# Editing a minibinder against an HK97 gp10 family phage protein

The binder covers a broad surface of its target, a bacterial HK97 gp10 family phage protein. A binder strand pairs with an exposed target strand beside a hydrophobic groove, while the binder's two helices lie over an aromatic patch and an adjoining loop.

Target sequence: MGSRPFSKTYDYLNIDESIIPELRTIVKNNGVQLVQGAQKRSPVDTGALRRSIRLSLENGNLKAVVKTNVPYAKFVEYGTIRQKAQPYMRPSFRVQKAKFIRDIKNAIGVKKKGG

Starting 70-residue binder: DNSQTIEVTPNGIRFPPPPGEGEPEGLSDKEYKEYYKKQFKDMKKNNKLSPEQKKELEKFEKKFLKGYDQ

In silico complex, binder last:
Amino acid sequence: MGSRPFSKTYDYLNIDESIIPELRTIVKNNGVQLVQGAQKRSPVDTGALRRSIRLSLENGNLKAVVKTNVPYAKFVEYGTIRQKAQPYMRPSFRVQKAKFIRDIKNAIGVKKKGG
Amino acid sequence: DNSQTIEVTPNGIRFPPPPGEGEPEGLSDKEYKEYYKKQFKDMKKNNKLSPEQKKELEKFEKKFLKGYDQ
């Protein structure tokens, strides 16, 4: 299988353009859920970090970006030898990746199955 | 760049792994403290932080560096 990344969410050669609005909705909803999950998992005493976690929607809602700009975010997430990690982005990403894959498969698989 | 960024497109959901640069090896706790002091100094110098973000960074730094005191 080589090192091919996940790139089959939509195959523009095989995708009926009628599902593009549903793809936009899936991208937006998963972005919103990622922000919520990361905010809930951020440490209680890091309110500025929690509030810095933002969603941007780009490319007509076909791209969602979930991001924090505080410079110490990586130390909170990963810790060091002497600082216990308090991850908030990675576990949110892991949960959301599973949901995102299901959402995409359902959108594409339902159409193929119905056809 | 210190950003933590997750991207979602119909092609996939991506969160890059942490940068591969680890801590320098073989330092004493005092030397690690000085190493991280420089990083925090650079954070304060190189970023435009709101007053709330700056206050939280300084609070975080204080707790963080105490981890390298006994």

Structures and binding effects here are a prediction model's estimates, presumably reasonable but not measured. Each step edits the incumbent, the best design so far.

## Step 1: P10V

Binder Pro10, in the turn after the first strand, rests on target Tyr10, Leu23, Val27 and Leu62. The P10V change is predicted to hurt binding badly. The variant has no reliable placement. Valine is also nonpolar, but may not hold the turn as proline's ring does.

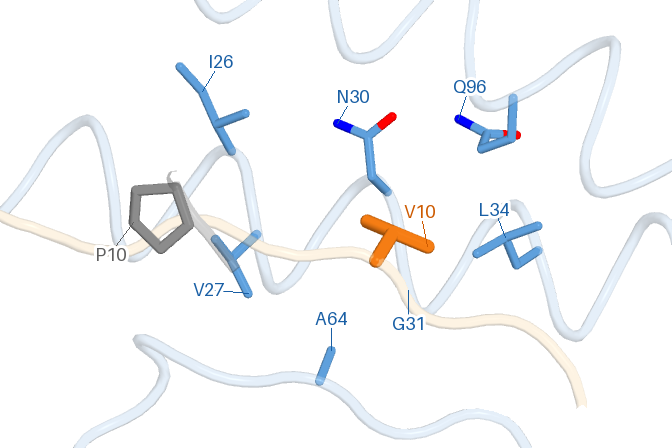
P10V overlaid on the earlier pose near target Val27, Asn30 and Leu34, with the old side chain gray, the new one orange and target residues blue. Throughout, dashed lines are the polar contacts of just the one model drawn; the description keeps to bonds found in a majority of the models.

## Step 2: I6T

Binder Ile6 pairs its backbone with target Val66 and packs against Leu34, Met89 and Phe93. In simulations, the I6T variant binds far less favorably than the incumbent. No dependable pose emerges. Threonine suits a strand, but is probably too small and polar for this pocket.

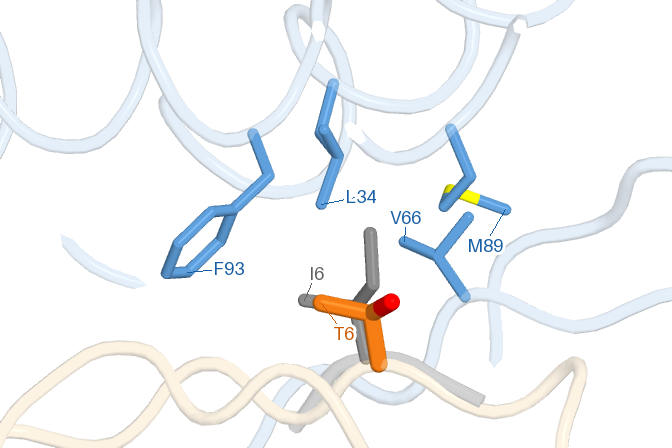
I6T with target Leu34, Val66, Met89 and Phe93.

## Step 3: P10L

Leucine replaces the binder proline beside target Leu23, Val27 and Leu62. For the P10L variant, we'd expect weaker binding than the incumbent's. Its placement is uncertain. Extra hydrophobic bulk apparently cannot substitute for proline's shape.

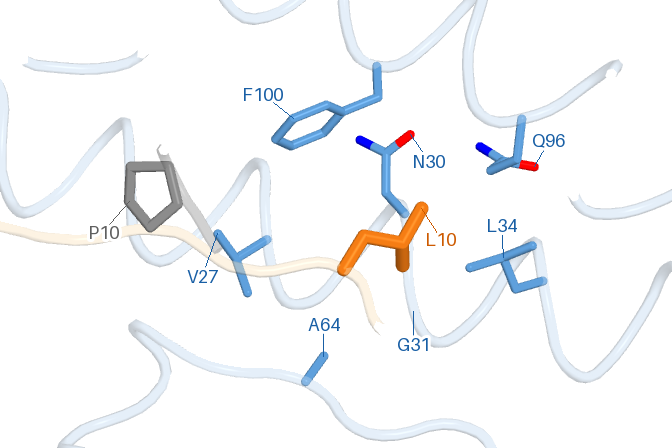
P10L overlaid on the earlier pose near target Val27, Leu34 and Phe100.

## Step 4: P17T+M43F

Binder Pro17 grazes target Arg90, and Met43, in the first helix, lies against target Pro71, Tyr72 and Phe75. Judged against the incumbent, P17T+M43F confers greatly diminished predicted binding. The complex has no trustworthy arrangement. A loosened loop or a crowded aromatic patch could be responsible, but the edits cannot be separated.

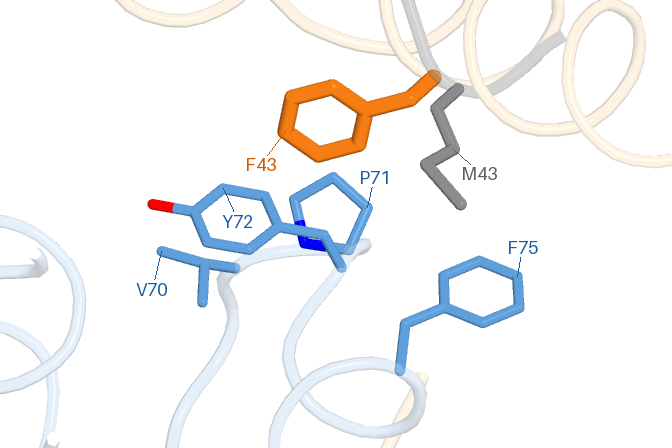
M43F overlaid on the earlier pose near target Pro71, Tyr72 and Phe75.

## Step 5: G67L

Binder Gly67, late in the second helix, only brushes target Arg82 and Gln83. The G67L change is predicted to help binding, and the variant becomes the incumbent. Leu67 packs against both residues, probably covering their aliphatic stems while steadying the helix. Elsewhere, binder Gln4 gains a hydrogen bond to target Glu77, and binder Phe64 loses its backbone bond to Gln83.

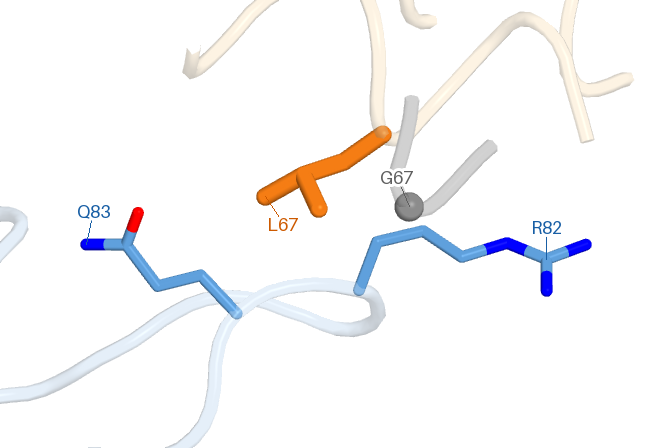
G67L with target Arg82 and Gln83.

## Step 6: M43V+E56S

Binder Met43 sits on target Pro71, Tyr72 and Phe75, while Glu56, in the second helix, touches target Ala48. In simulations, the M43V+E56S variant binds much less favorably than the incumbent. It finds no convincing pose. Both replacements are shorter and less suited to helices, so either could weaken this face.

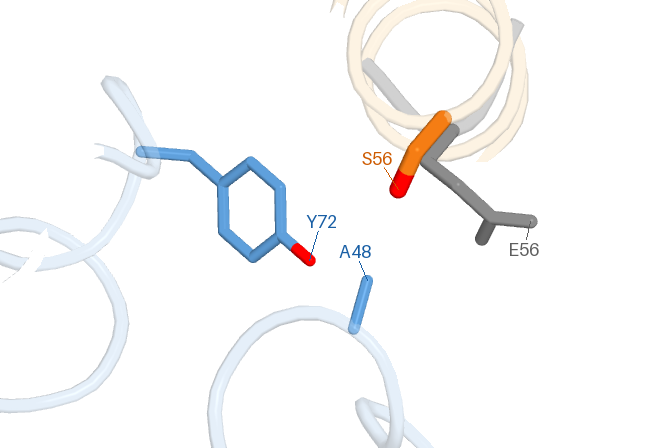
E56S with target Ala48 and Tyr72.

## Step 7: V8I

Binder Val8 pairs its backbone with target Ala64 and packs on Val27, Ala64 and Phe100. For the V8I variant, we'd expect stronger binding than the incumbent's, and the edit is carried forward. Ile8 keeps those contacts and reaches target Asn30, although binder Phe15 loses a backbone bond to target Arg90. The extra carbon likely fills spare room while preserving the branching that strands favor.

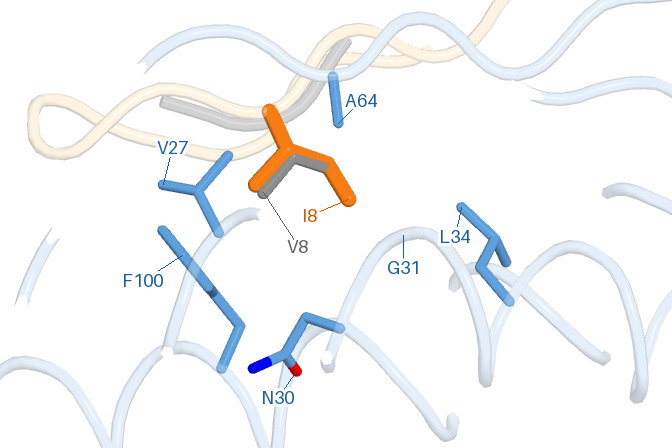
V8I with target Val27, Asn30, Ala64 and Phe100.

## Step 8: Q70H

The binder's last residue, Gln70, leans on target Arg82. Judged against the incumbent, Q70H confers essentially no change in predicted binding, so glutamine stays. His70 makes no lasting contact, suggesting that this terminal packing contributes little.

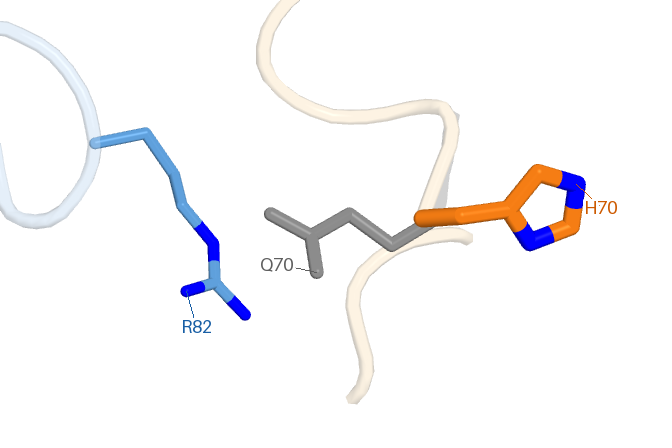
Q70H with target Arg82.

## Step 9: E23Q

Binder Glu23, in the long loop, packs on target Thr80 and Ile81 and hydrogen-bonds to the Ile81 backbone. The E23Q change is predicted to hurt binding severely. Gln23 keeps the bond and the Thr80 contact but stops packing on Ile81. So small a rearrangement suggests that charge matters, perhaps because a carboxylate accepts hydrogen bonds more strongly than an amide.

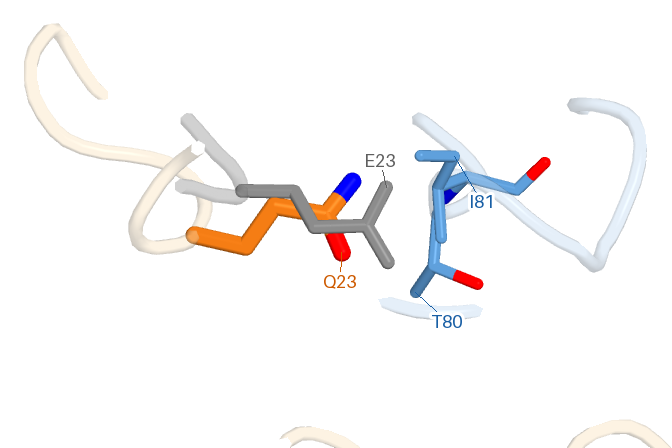
E23Q with target Thr80 and Ile81.

## Step 10: N46L

Binder Asn46, in the first helix, has no persistent target contact. In simulations, the N46L variant binds about as favorably as the incumbent and is not retained. Leu46 also stays clear, so its hydrophobic surface presumably has nothing on the target to cover.

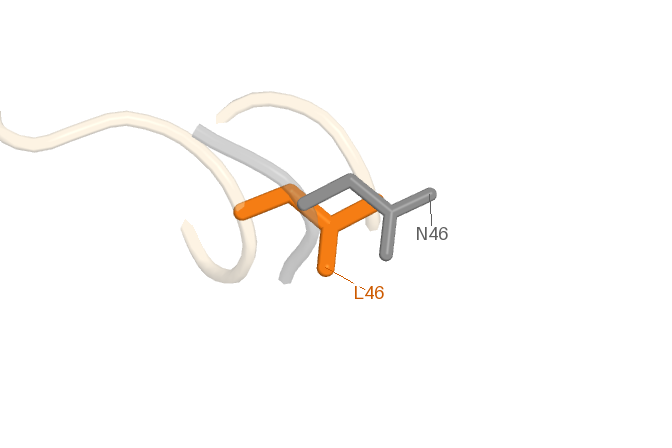
N46L, with no target residue close enough to draw.

## Step 11: E23H

Histidine replaces the binder glutamate that touches target Thr80 and bonds to the Ile81 backbone. For the E23H variant, we'd expect binding far weaker than the incumbent's. His23 retains only the packing on Ile81. Its ring, though polar, seems unable to reproduce the carboxylate's charge and geometry.

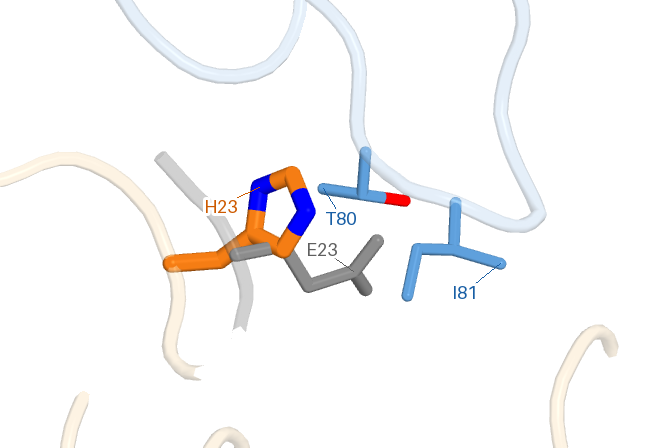
E23H with target Thr80 and Ile81.

## Step 12: E23F

Phenylalanine takes the place of binder Glu23 against target Thr80 and Ile81. Judged against the incumbent, E23F confers sharply diminished predicted binding. Phe23 touches only Thr80 and cannot accept the backbone hydrogen bond, so nonpolar bulk looks a poor exchange here.

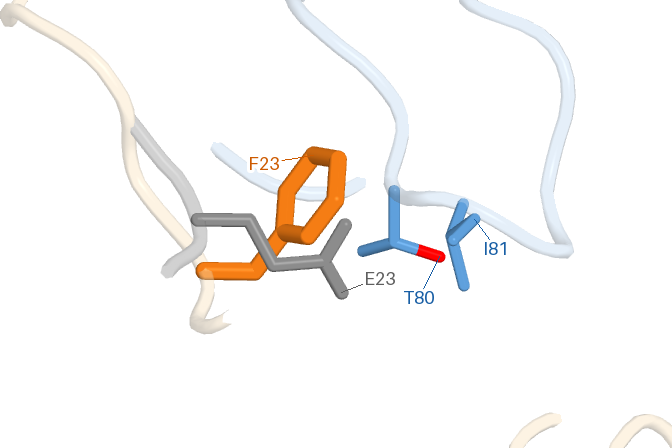
E23F with target Thr80 and Ile81.

## Step 13: F64Y

Binder Phe64, in the second helix, nestles against target Phe75, Thr80 and Gln83. The F64Y change is predicted to hurt binding. Tyr64 preserves that packing and adds a hydrogen bond to the Phe75 backbone, while binder Glu52 gains a salt bridge to target Arg51. These gains do not explain the result; burying the hydroxyl may cost more than its bond returns.

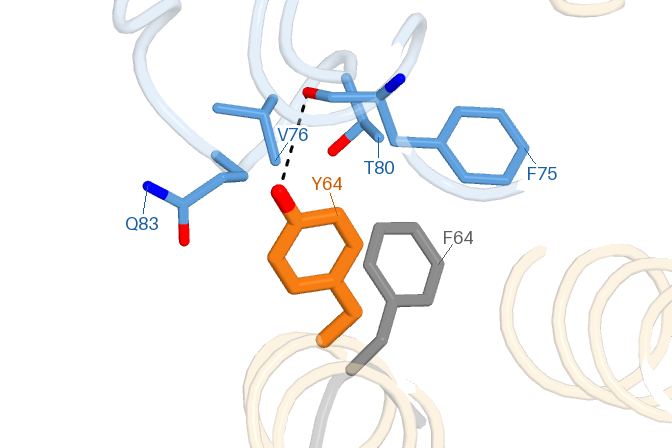
F64Y with target Phe75, Val76, Thr80 and Gln83.

## Step 14: F40D

Binder Phe40, in the first helix, packs on target Phe75. In simulations, the F40D variant binds far less favorably than the incumbent. The binder shifts, Asp40 only skims target Tyr78 and Ala85, and binder Glu23 loses its bond to target Ile81. A small charged group probably cannot support this aromatic cluster.

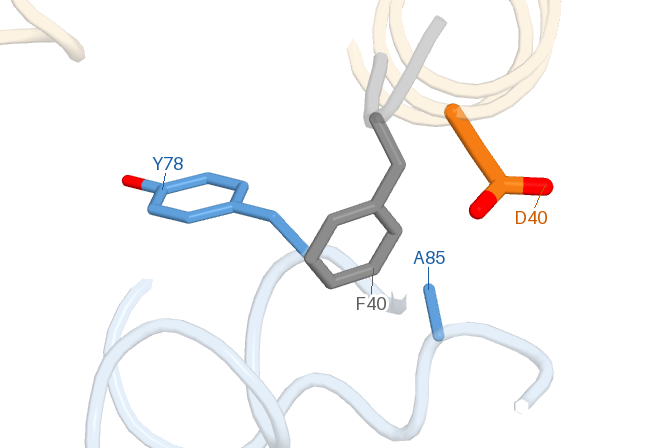
F40D with target Tyr78 and Ala85, the old binder overlaid on the new pose.

## Step 15: P10K

In the incumbent, binder Pro10 contacts target Leu23, Val27 and Leu62. For the P10K variant, we'd expect weaker binding than the incumbent's. Lys10 keeps only Leu23, and new contacts along the binder's second helix do not compensate. As with valine and leucine, losing proline's compact, rigid ring is the likely cause.

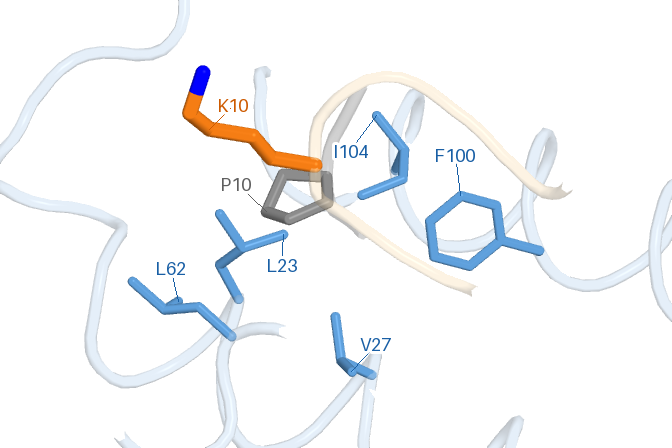
P10K with target Leu23, Val27, Leu62 and Phe100.

## Step 16: E56D+K63A

In the binder's second helix, Glu56 touches target Ala48 and Lys63 forms a salt bridge with target Asp45. Judged against the incumbent, E56D+K63A confers improved predicted binding, and both edits are kept. Asp56 retains Ala48 and also packs on and hydrogen-bonds to target Tyr72. Ala63 gives up its bridge, while binder Glu52 gains one with target Arg51. The shorter acid may fit Tyr72 better, but neither edit can be credited alone.

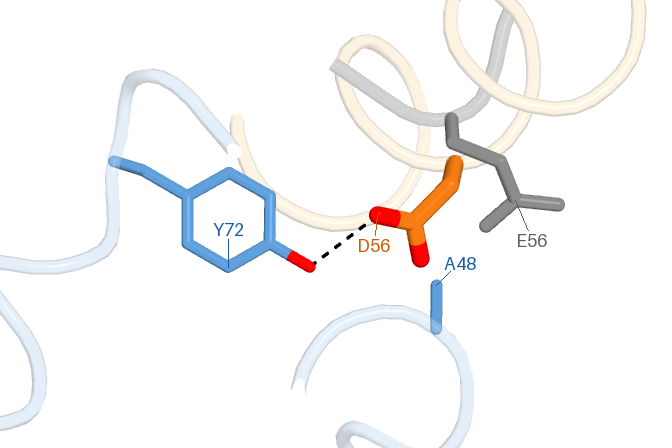
E56D with target Ala48 and Tyr72.

## Step 17: E23Q+N46L

Binder Glu23 still packs on target Thr80 and Ile81 and bonds to the Ile81 backbone, while binder Asn46 makes no steady contact. The E23Q+N46L change is predicted to hurt binding, so the incumbent stands. Gln23 keeps the packing but loses the bond, Leu46 remains clear, and binder Glu52 loses its bridge to target Arg51. The earlier single edits point to E23Q as the likelier cause.

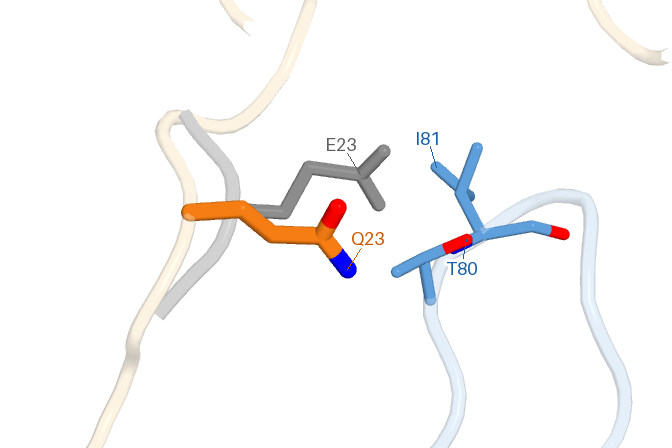
E23Q with target Thr80 and Ile81.

## The final design

The best design comes from step 16 and carries V8I+E56D+K63A+G67L. Its interface is confidently modelled, and its predicted binding is far better than the starting design's.

Final sequence: DNSQTIEITPNGIRFPPPPGEGEPEGLSDKEYKEYYKKQFKDMKKNNKLSPEQKKDLEKFEKAFLKLYDQ

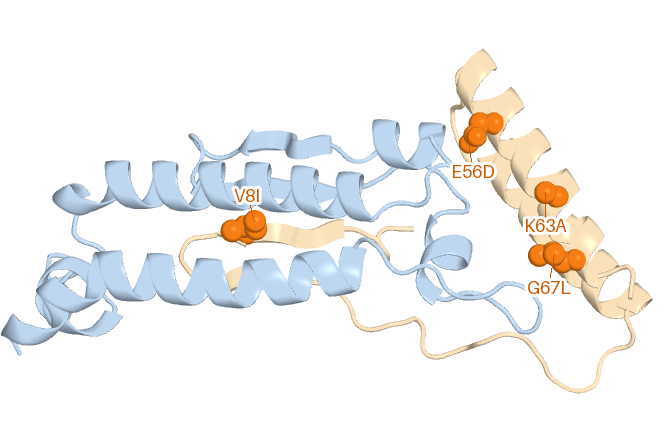
The final complex, with the target pale blue, the binder pale orange and the side chains that differ from the start as orange spheres.

## What this target wants

Along the target's groove, the predictions favor a binder strand paired with target Ala64 and Val66. They favor isoleucine at binder position 6, against target Leu34, Met89 and Phe93, and at position 8, against target Val27 and Phe100. Proline is preferred in the turn at binder position 10.

Around target Tyr72 and Phe75, the favored design presents nonpolar side chains: binder Phe40, Met43, Phe60 and Phe64. Phe60 is untested, and Met43 is varied only in paired edits. Binder Asp56 bonds to target Tyr72 at the patch's edge, with its predicted benefit seen only alongside Ala63.

At the target loop from Thr80 to Gln83, the predictions favor glutamate at binder position 23, bonded to the Ile81 backbone, and leucine at binder position 67, covering Arg82 and Gln83.

They disfavor replacing binder Pro10, removing the charge of binder Glu23, and adding polarity at binder positions 6, 40 or 64, even where a new hydrogen bond forms. The edits tried at binder positions 46 and 70 make little predicted difference.